The target was the hydrolase TatD from Clostridia.

Target sequence: MMFDSHAHYDDKKFDTDRHELLSVLQSNIKIEGIINAATDIKSCEQIIALSEQYSKLYSAIGVHPHETSEVKESYIGKLKAFAKNEKVVAIGEIGLDFHYDFSPRDIQRRLFEDQMILAEELKLPVIIHDREAHGECVAMTEKFPNVIGVFHSFSGSTETAKILLNKGWYISFNGIITFKNATNLRSVVPNIPDDRLLVETDCPYLAPVPHRGERNNSRHMKHTIIELAQLRGQSFEYIEKITTENAKRLFGIE

Starting sequence of the 86-residue minibinder: MPRESELTEKQKEKVKEILEEFKKEQEKSYSRKERYGRGLKLNKEDRKKLRKIKKELGAESLDELFDILEDYFSLDDIIFLVRLFN

Predicted starting complex, target first:
Amino acid sequence: MMFDSHAHYDDKKFDTDRHELLSVLQSNIKIEGIINAATDIKSCEQIIALSEQYSKLYSAIGVHPHETSEVKESYIGKLKAFAKNEKVVAIGEIGLDFHYDFSPRDIQRRLFEDQMILAEELKLPVIIHDREAHGECVAMTEKFPNVIGVFHSFSGSTETAKILLNKGWYISFNGIITFKNATNLRSVVPNIPDDRLLVETDCPYLAPVPHRGERNNSRHMKHTIIELAQLRGQSFEYIEKITTENAKRLFGIE
Amino acid sequence: MPRESELTEKQKEKVKEILEEFKKEQEKSYSRKERYGRGLKLNKEDRKKLRKIKKELGAESLDELFDILEDYFSLDDIIFLVRLFN
Repeated sequence: MMFDSHAHYDDKKFDTDRHELLSVLQSNIKIEGIINAATDIKSCEQIIALSEQYSKLYSAIGVHPHETSEVKESYIGKLKAFAKNEKVVAIGEIGLDFHYDFSPRDIQRRLFEDQMILAEELKLPVIIHDREAHGECVAMTEKFPNVIGVFHSFSGSTETAKILLNKGWYISFNGIITFKNATNLRSVVPNIPDDRLLVETDCPYLAPVPHRGERNNSRHMKHTIIELAQLRGQSFEYIEKITTENAKRLFGIE
Repeated sequence: MPRESELTEKQKEKVKEILEEFKKEQEKSYSRKERYGRGLKLNKEDRKKLRKIKKELGAESLDELFDILEDYFSLDDIIFLVRLFN
């Protein structure tokens, strides 16, 4: 059974058929669980409501680096209140995006640190967004040695991956590793220990080959698992098993 | 009948122009809802250009089109296009 460690089923691209699709996913014996990652406070409310309605859905709450300039001062208090829900299993999606730079970098840094402090206080794992900010994200992990999490949709070098793995962090891959020209990213995959590998969709985006251009969902993640298995010389069933076990361990899901 | 699977120089230039237009639109339109490809709007003319190239190459799906484009464009450019068409 597969575990999708990073999804956005609150995205407006699902507005026309969200509950029909989620009912199908809930009934799918091949899917063990799905983490929805929030982007802002409104997203937190939406994904928590989904996780209350569908037992296989869980929530990560937080403010994404793209949304950090829009927050009000009271947002940490709201996140603390949301974290009381049993289906909230992580602080995320948080971190830095210096590729798009949609929010001022100083604001991104401040809210990243604030949410790391919150994760440490609540003893919750984190889901990290890191685009072209690897050095600063690594430095943040060093500042909070008692916080553990996942670098979702990993985009760094093998060297960066090894630094994070030596600290006990998890690394996830999505459908990008199936893209013909993703050679450098694929070269990272064999270096990930069996007990630190995760898999995700980032749906509705980034459908793997052969579904690119379609709206992504957790049923397409089998193609990403096939690619991971080939790159590691392991079976599909073994990758499916270890990535599900790893997600359950990281997020405290039974 | 074998179908055309390689880009002509004219087709390469059309795709480059479309990518540059999208990058400019992303830089000019900083609406929170338009960022990260979620709200980025492909203008109607650029969508027609890409559909025309898909048809000329005989690609039966967007995945086939992206497979062809990967030989000519960077991973970041392909990710950008894939996000726009989702």

Every structure and binding outcome described here was computed, and none was measured in an experiment.

The first design combined Tyr36Glu, Asp63Asn and Glu70Asp, and its predicted affinity fell far below that of the starting sequence. No reliable binding pose emerged. Binder Tyr36 had made no steady contact, but Asp63 and Glu70, both on helix 3, had formed salt bridges with the target's Arg212. Glu70 had also hydrogen-bonded to the backbone of target Lys180 and Asn181. Disturbing both acids may have been costly, though no single mutation could be blamed. The starting sequence remained the parent.

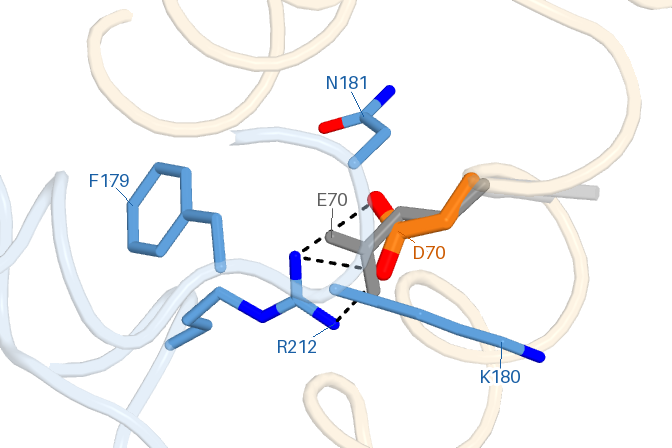
Glu70Asp beside target Phe179, Lys180, Asn181 and Arg212, with the old side chain gray, the new one orange and target residues blue. These views use one predicted model apiece and draw its polar contacts as dashes; only those that persist from model to model count as bonds in the text.

Swapping in Arg38Lys, Asp63Asn and Arg83Tyr gave a much weaker predicted binder, again without a dependable pose. In the parent, binder Arg38 had rested on target Tyr205, while Arg83, on helix 4, had paired with target Asp202 and packed against Tyr205 and Leu206. The design removed the charges behind two salt bridges, at positions 63 and 83, and either might have mattered.

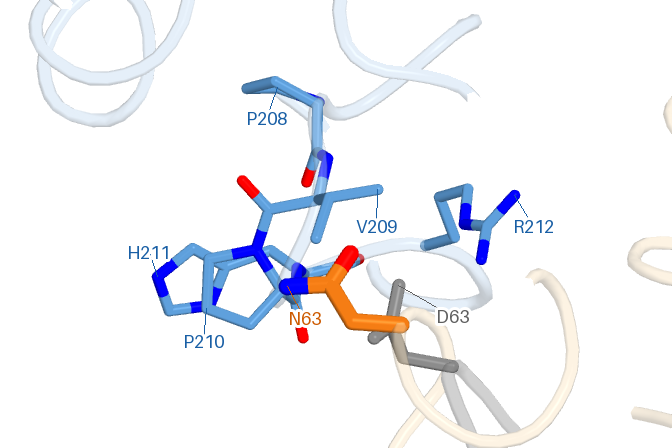
Asp63Asn laid onto the parent's pose, near target residues Pro208 to Arg212.

With Asp63Ile, Glu70His and Arg83Phe, the target was expected to be held far more weakly. The complex could not be modelled with confidence. All three salt-bridging side chains had been replaced, and an isoleucine side chain at 63 could offer the target's Arg212 neither a charge nor a hydrogen bond.

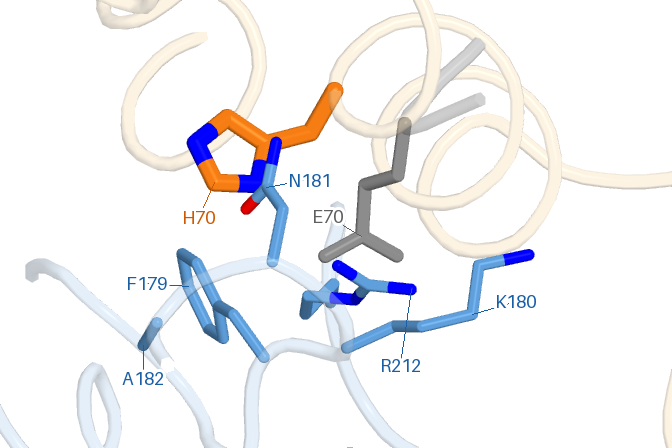
Glu70His laid onto the parent's pose, near target Phe179 to Ala182 and Arg212.

Next came Tyr30Trp, Arg38Asp and Glu70Leu, and predicted binding worsened sharply, with no trustworthy pose. Binder Tyr30, on helix 1, had packed against target Phe102. Charge reversal at 38 and the loss of a hydrogen-bonding side chain at 70 were both plausible causes, but could not be separated.

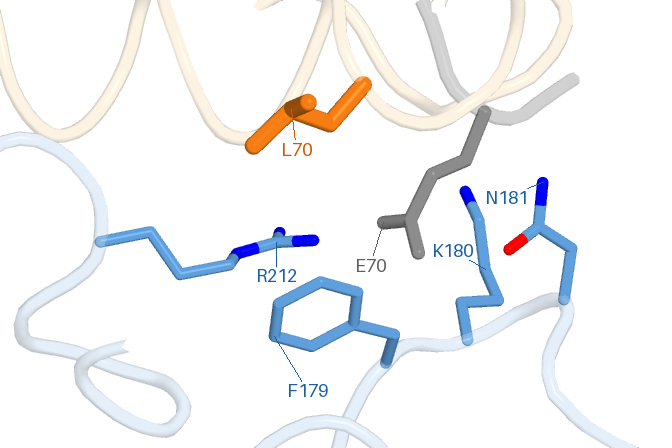
Glu70Leu laid onto the parent's pose, near target Phe179, Lys180, Asn181 and Arg212.

Relative to the parent sequence, Val82Asp lowered predicted affinity. The valine, on helix 4, had packed against target Phe179 and Arg212. The aspartate instead touched target Leu206 and hydrogen-bonded to its backbone, while binder Gln26 lost contact with Phe102 and Arg83 with Leu206. The new hydrogen bond apparently did not repay the loss of nonpolar packing, so the valine stayed.

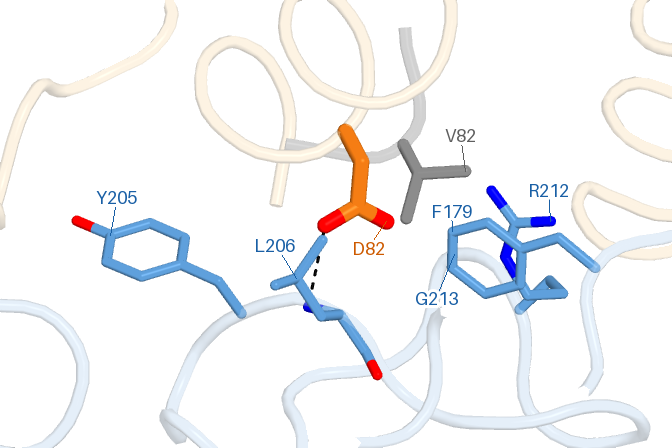
Val82Asp with target Phe179, Tyr205, Leu206, Arg212 and Gly213.

Introducing Arg35Tyr left a far weaker binder in the prediction, and its position on the target became uncertain. This loop arginine had lain against target Phe102. An aromatic ring was no substitute, which suggested that the arginine's positive charge or flexible reach mattered, although that contact hardly explained so large a drop.

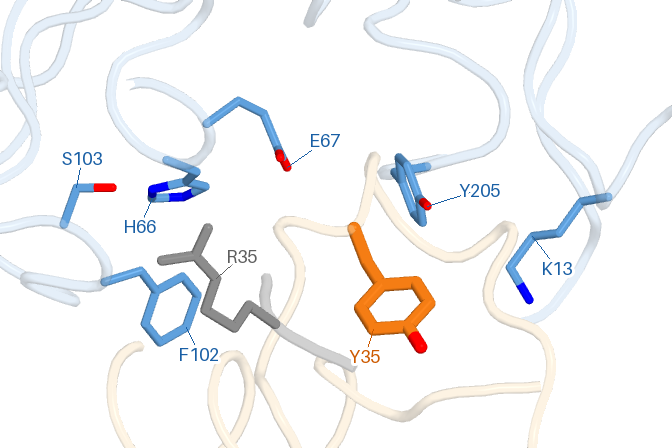
Arg35Tyr laid onto the parent's pose, among target Lys13, His66, Glu67, Phe102, Ser103 and Tyr205.

With Tyr36Gly, the target was predicted to be held about as tightly as before. Neither residue at this binder loop position made steady contact with the target, so the ring seemed dispensable. The mutation was not carried forward.

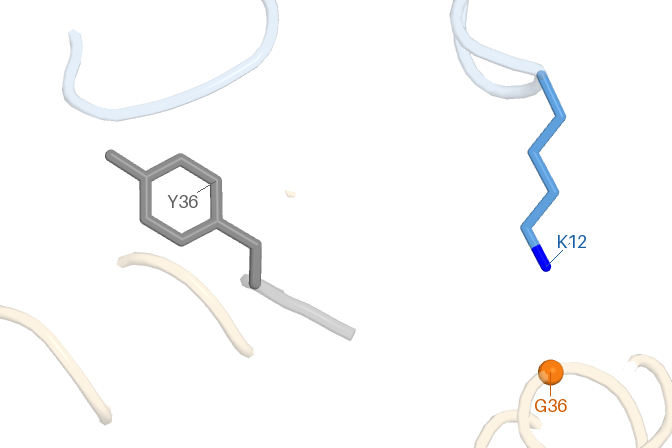
Tyr36Gly near target Lys12, with the parent binder laid onto the new pose.

For Arg38Ile, in the same loop, computed binding worsened. The arginine had reached target Tyr205, whereas the isoleucine made no lasting contact, and binder Gln26 also came away from Phe102. A short, branched side chain probably could not span the gap. Arg38 was retained.

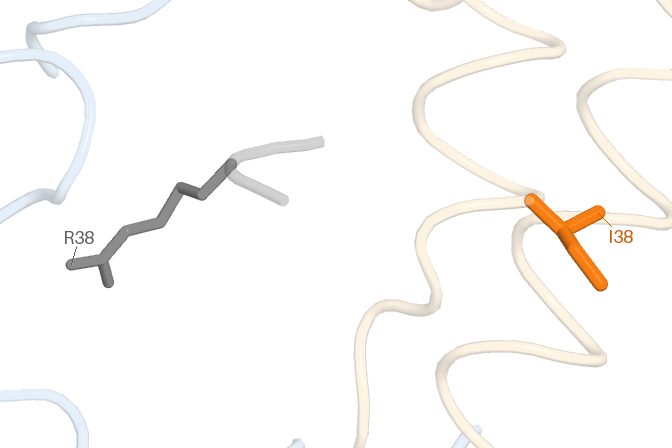
Arg38Ile with the parent binder laid onto the new pose and no target residue near enough to draw.

Together, Tyr30Trp, Leu62Lys and Glu70Gln kept predicted affinity near the parent's level. Binder Trp30 packed on target Phe102 as the tyrosine had, and Lys62 kept the leucine's contact with Gly213 while adding a hydrogen bond to its backbone. Gln70 gave up the packing on Phe179 and the bond to Asn181's backbone, but still bonded to Lys180's backbone and replaced the Arg212 salt bridge with a hydrogen bond. Binder Asp67 switched its salt bridge from Lys180 to Arg212, perhaps compensating, and Gln26 lost Phe102. A neutral polar residue was thus tolerated at 70 in this combination, but the parent was unchanged.

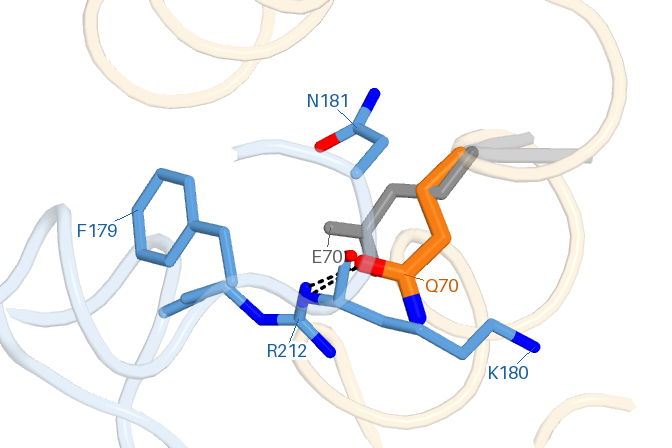
Glu70Gln with target Phe179, Lys180, Asn181 and Arg212.

Substituting Phe66Gly produced a much weaker predicted binder with no convincing pose. The phenylalanine, on helix 3, had packed against target Arg212, between the binder's two acids at 63 and 70. Glycine removed that surface and may also have loosened the helix carrying them.

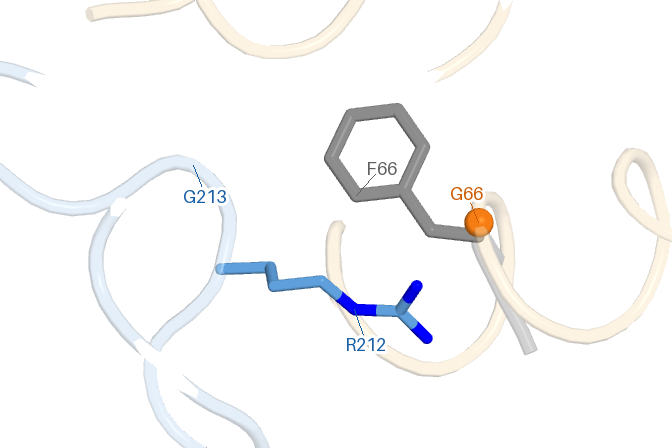
Phe66Gly beside target Arg212 and Gly213.

Under Asp63Ser, the hold on the target was expected to be far weaker, and the pose was unresolved. The aspartate had packed on target Val209, Pro210 and Arg212, engaging the arginine through both a salt bridge and backbone hydrogen bonds. Serine is shorter and uncharged. Because this mutation came alone, it showed that changing Asp63 could by itself undo the modelled complex.

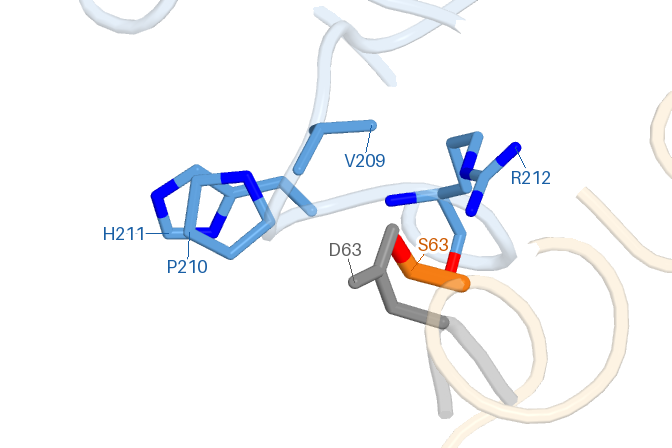
Asp63Ser laid onto the parent's pose, near target Val209 to Arg212.

Then came Phe66Trp, for which predicted binding worsened greatly. The tryptophan still packed on target Arg212 and even added a hydrogen bond to its backbone. However, binder Val82 lost contact with Phe179, and Asn86 lost its packing on Tyr205. The larger ring may have pushed the end of helix 4 away. Taken with the glycine result, this suggested a site sized for phenylalanine.

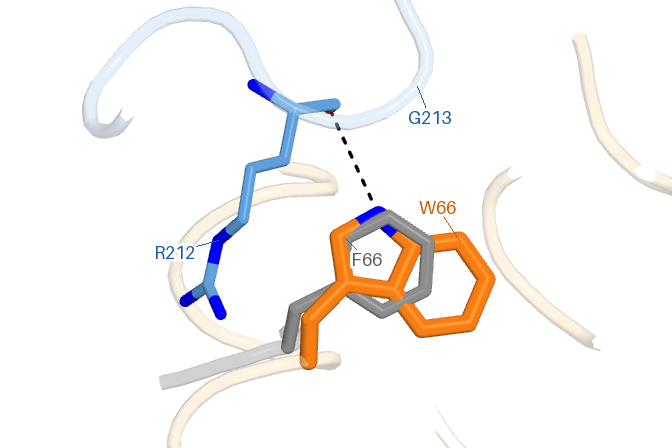
Phe66Trp beside target Arg212 and Gly213.

Against the same parent, Arg35Ala, Leu62Ser and Asp63Glu lowered predicted affinity steeply and left no credible pose. The first two shortened binder side chains that had touched target Phe102 and Gly213. Glutamate preserved the charge at 63, but its extra length may have spoiled the fit to Arg212. The individual effects remained unknown.

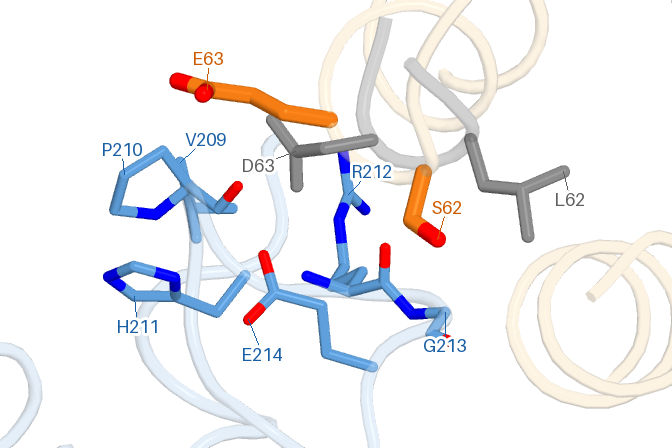
Asp63Glu and Leu62Ser laid onto the parent's pose, near target Val209 to Glu214.

Swapping in Leu40Tyr gave a stronger predicted binder. Neither residue at this loop position touched the target steadily, and binder Arg83 actually lost its packing on Leu206, so the contacts did not explain the gain. An effect on the binder's own loop was possible. This design became the parent sequence.

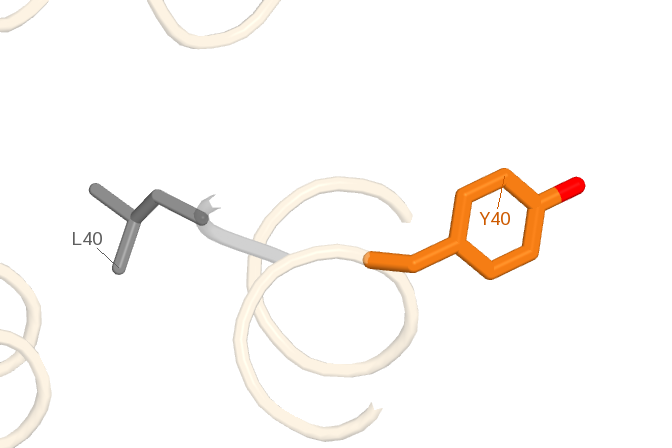
Leu40Tyr with the previous binder laid onto the new pose and no target residue near enough to draw.

With Asp63Asn alone on this parent, the target was predicted to be held much more weakly. The asparagine still touched target Pro210 and hydrogen-bonded to Arg212, but lost the salt bridge and the packing on Val209 and Arg212. Binder Asp67 moved from Lys180 to Arg212, and Val82 lost contact with that arginine. Since asparagine is nearly the same shape as aspartate, the missing charge was the likeliest cause. Asp63 stayed.

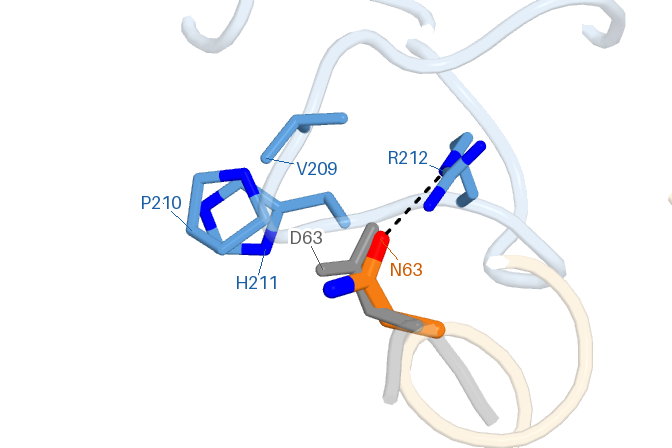
Asp63Asn with target Val209, Pro210, His211 and Arg212.

For Leu62Tyr, Glu70Asp and Arg83Gln together, predicted binding improved over the parent. Binder Tyr62 only grazed target Arg212 and Gly213. Asp70 gave up the packing on Phe179 but kept the Arg212 salt bridge and the hydrogen bond to Lys180's backbone, and it bonded to Asn181 through its own backbone. Gln83 packed on both Tyr205 and Leu206, where this parent's arginine had touched only Tyr205.

Elsewhere, binder Arg38 gained a hydrogen bond to target His8 and a salt bridge with Asp202, and binder Lys33 paired with the target's Glu70. Binder Asp63 and Asp67 each lost a backbone hydrogen bond, and Asn86 left Tyr205. Removing Arg83 may have opened Asp202 to Arg38, though no mutation could be credited individually. The result also suggested that Glu70Asp had not been the main problem in the first design, which carried Asp63Asn. All three mutations were kept.

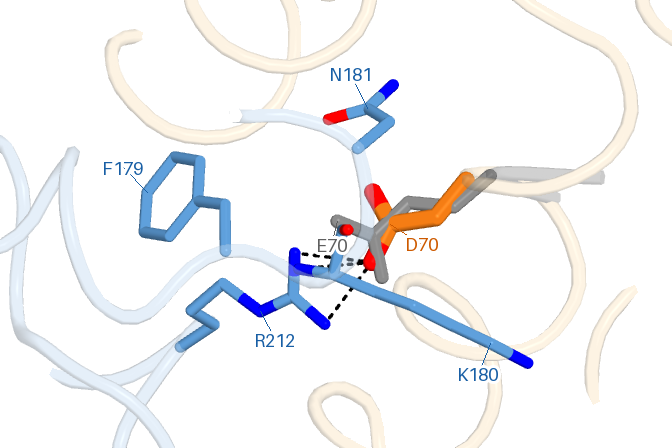
Glu70Asp with target Phe179, Lys180, Asn181 and Arg212.

This was the best design overall. It carried Leu40Tyr, Leu62Tyr, Glu70Asp and Arg83Gln, had a confidently modelled interface and was predicted to bind far better than the starting sequence.

Final sequence: MPRESELTEKQKEKVKEILEEFKKEQEKSYSRKERYGRGYKLNKEDRKKLRKIKKELGAESYDELFDILDDYFSLDDIIFLVQLFN

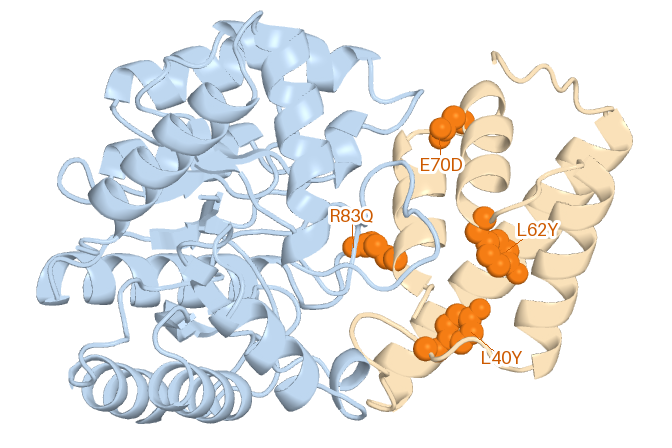
The final complex, with the target pale blue, the binder pale orange and the side chains that differ from the start as orange spheres.

The predictions favored a binder built around the target's Arg212, with aspartate at 63 to pair with it and phenylalanine at 66 to pack against it. Position 70 suited a polar side chain able to reach both that arginine and the Lys180 backbone: aspartate, glutamate or, in one combination, glutamine. Binder Asp67 and Asp71 paired with Lys180. On helix 4, nonpolar Leu75, Ile78, Ile79 and Val82 covered the target's Ile176 and Phe179, although only position 82 was tested.

In the binder's loop, the models favored arginines at 35 and 38, which ended up paired with target Glu67 and Asp202, and tyrosine at 40, for reasons that stayed unclear. Positions 30, 36, 62 and 83 appeared more permissive. The changes to avoid were neutralizing Asp63, shrinking or enlarging Phe66, putting an acid at 82, and trading Arg35 for an aromatic or Arg38 for a branched nonpolar residue.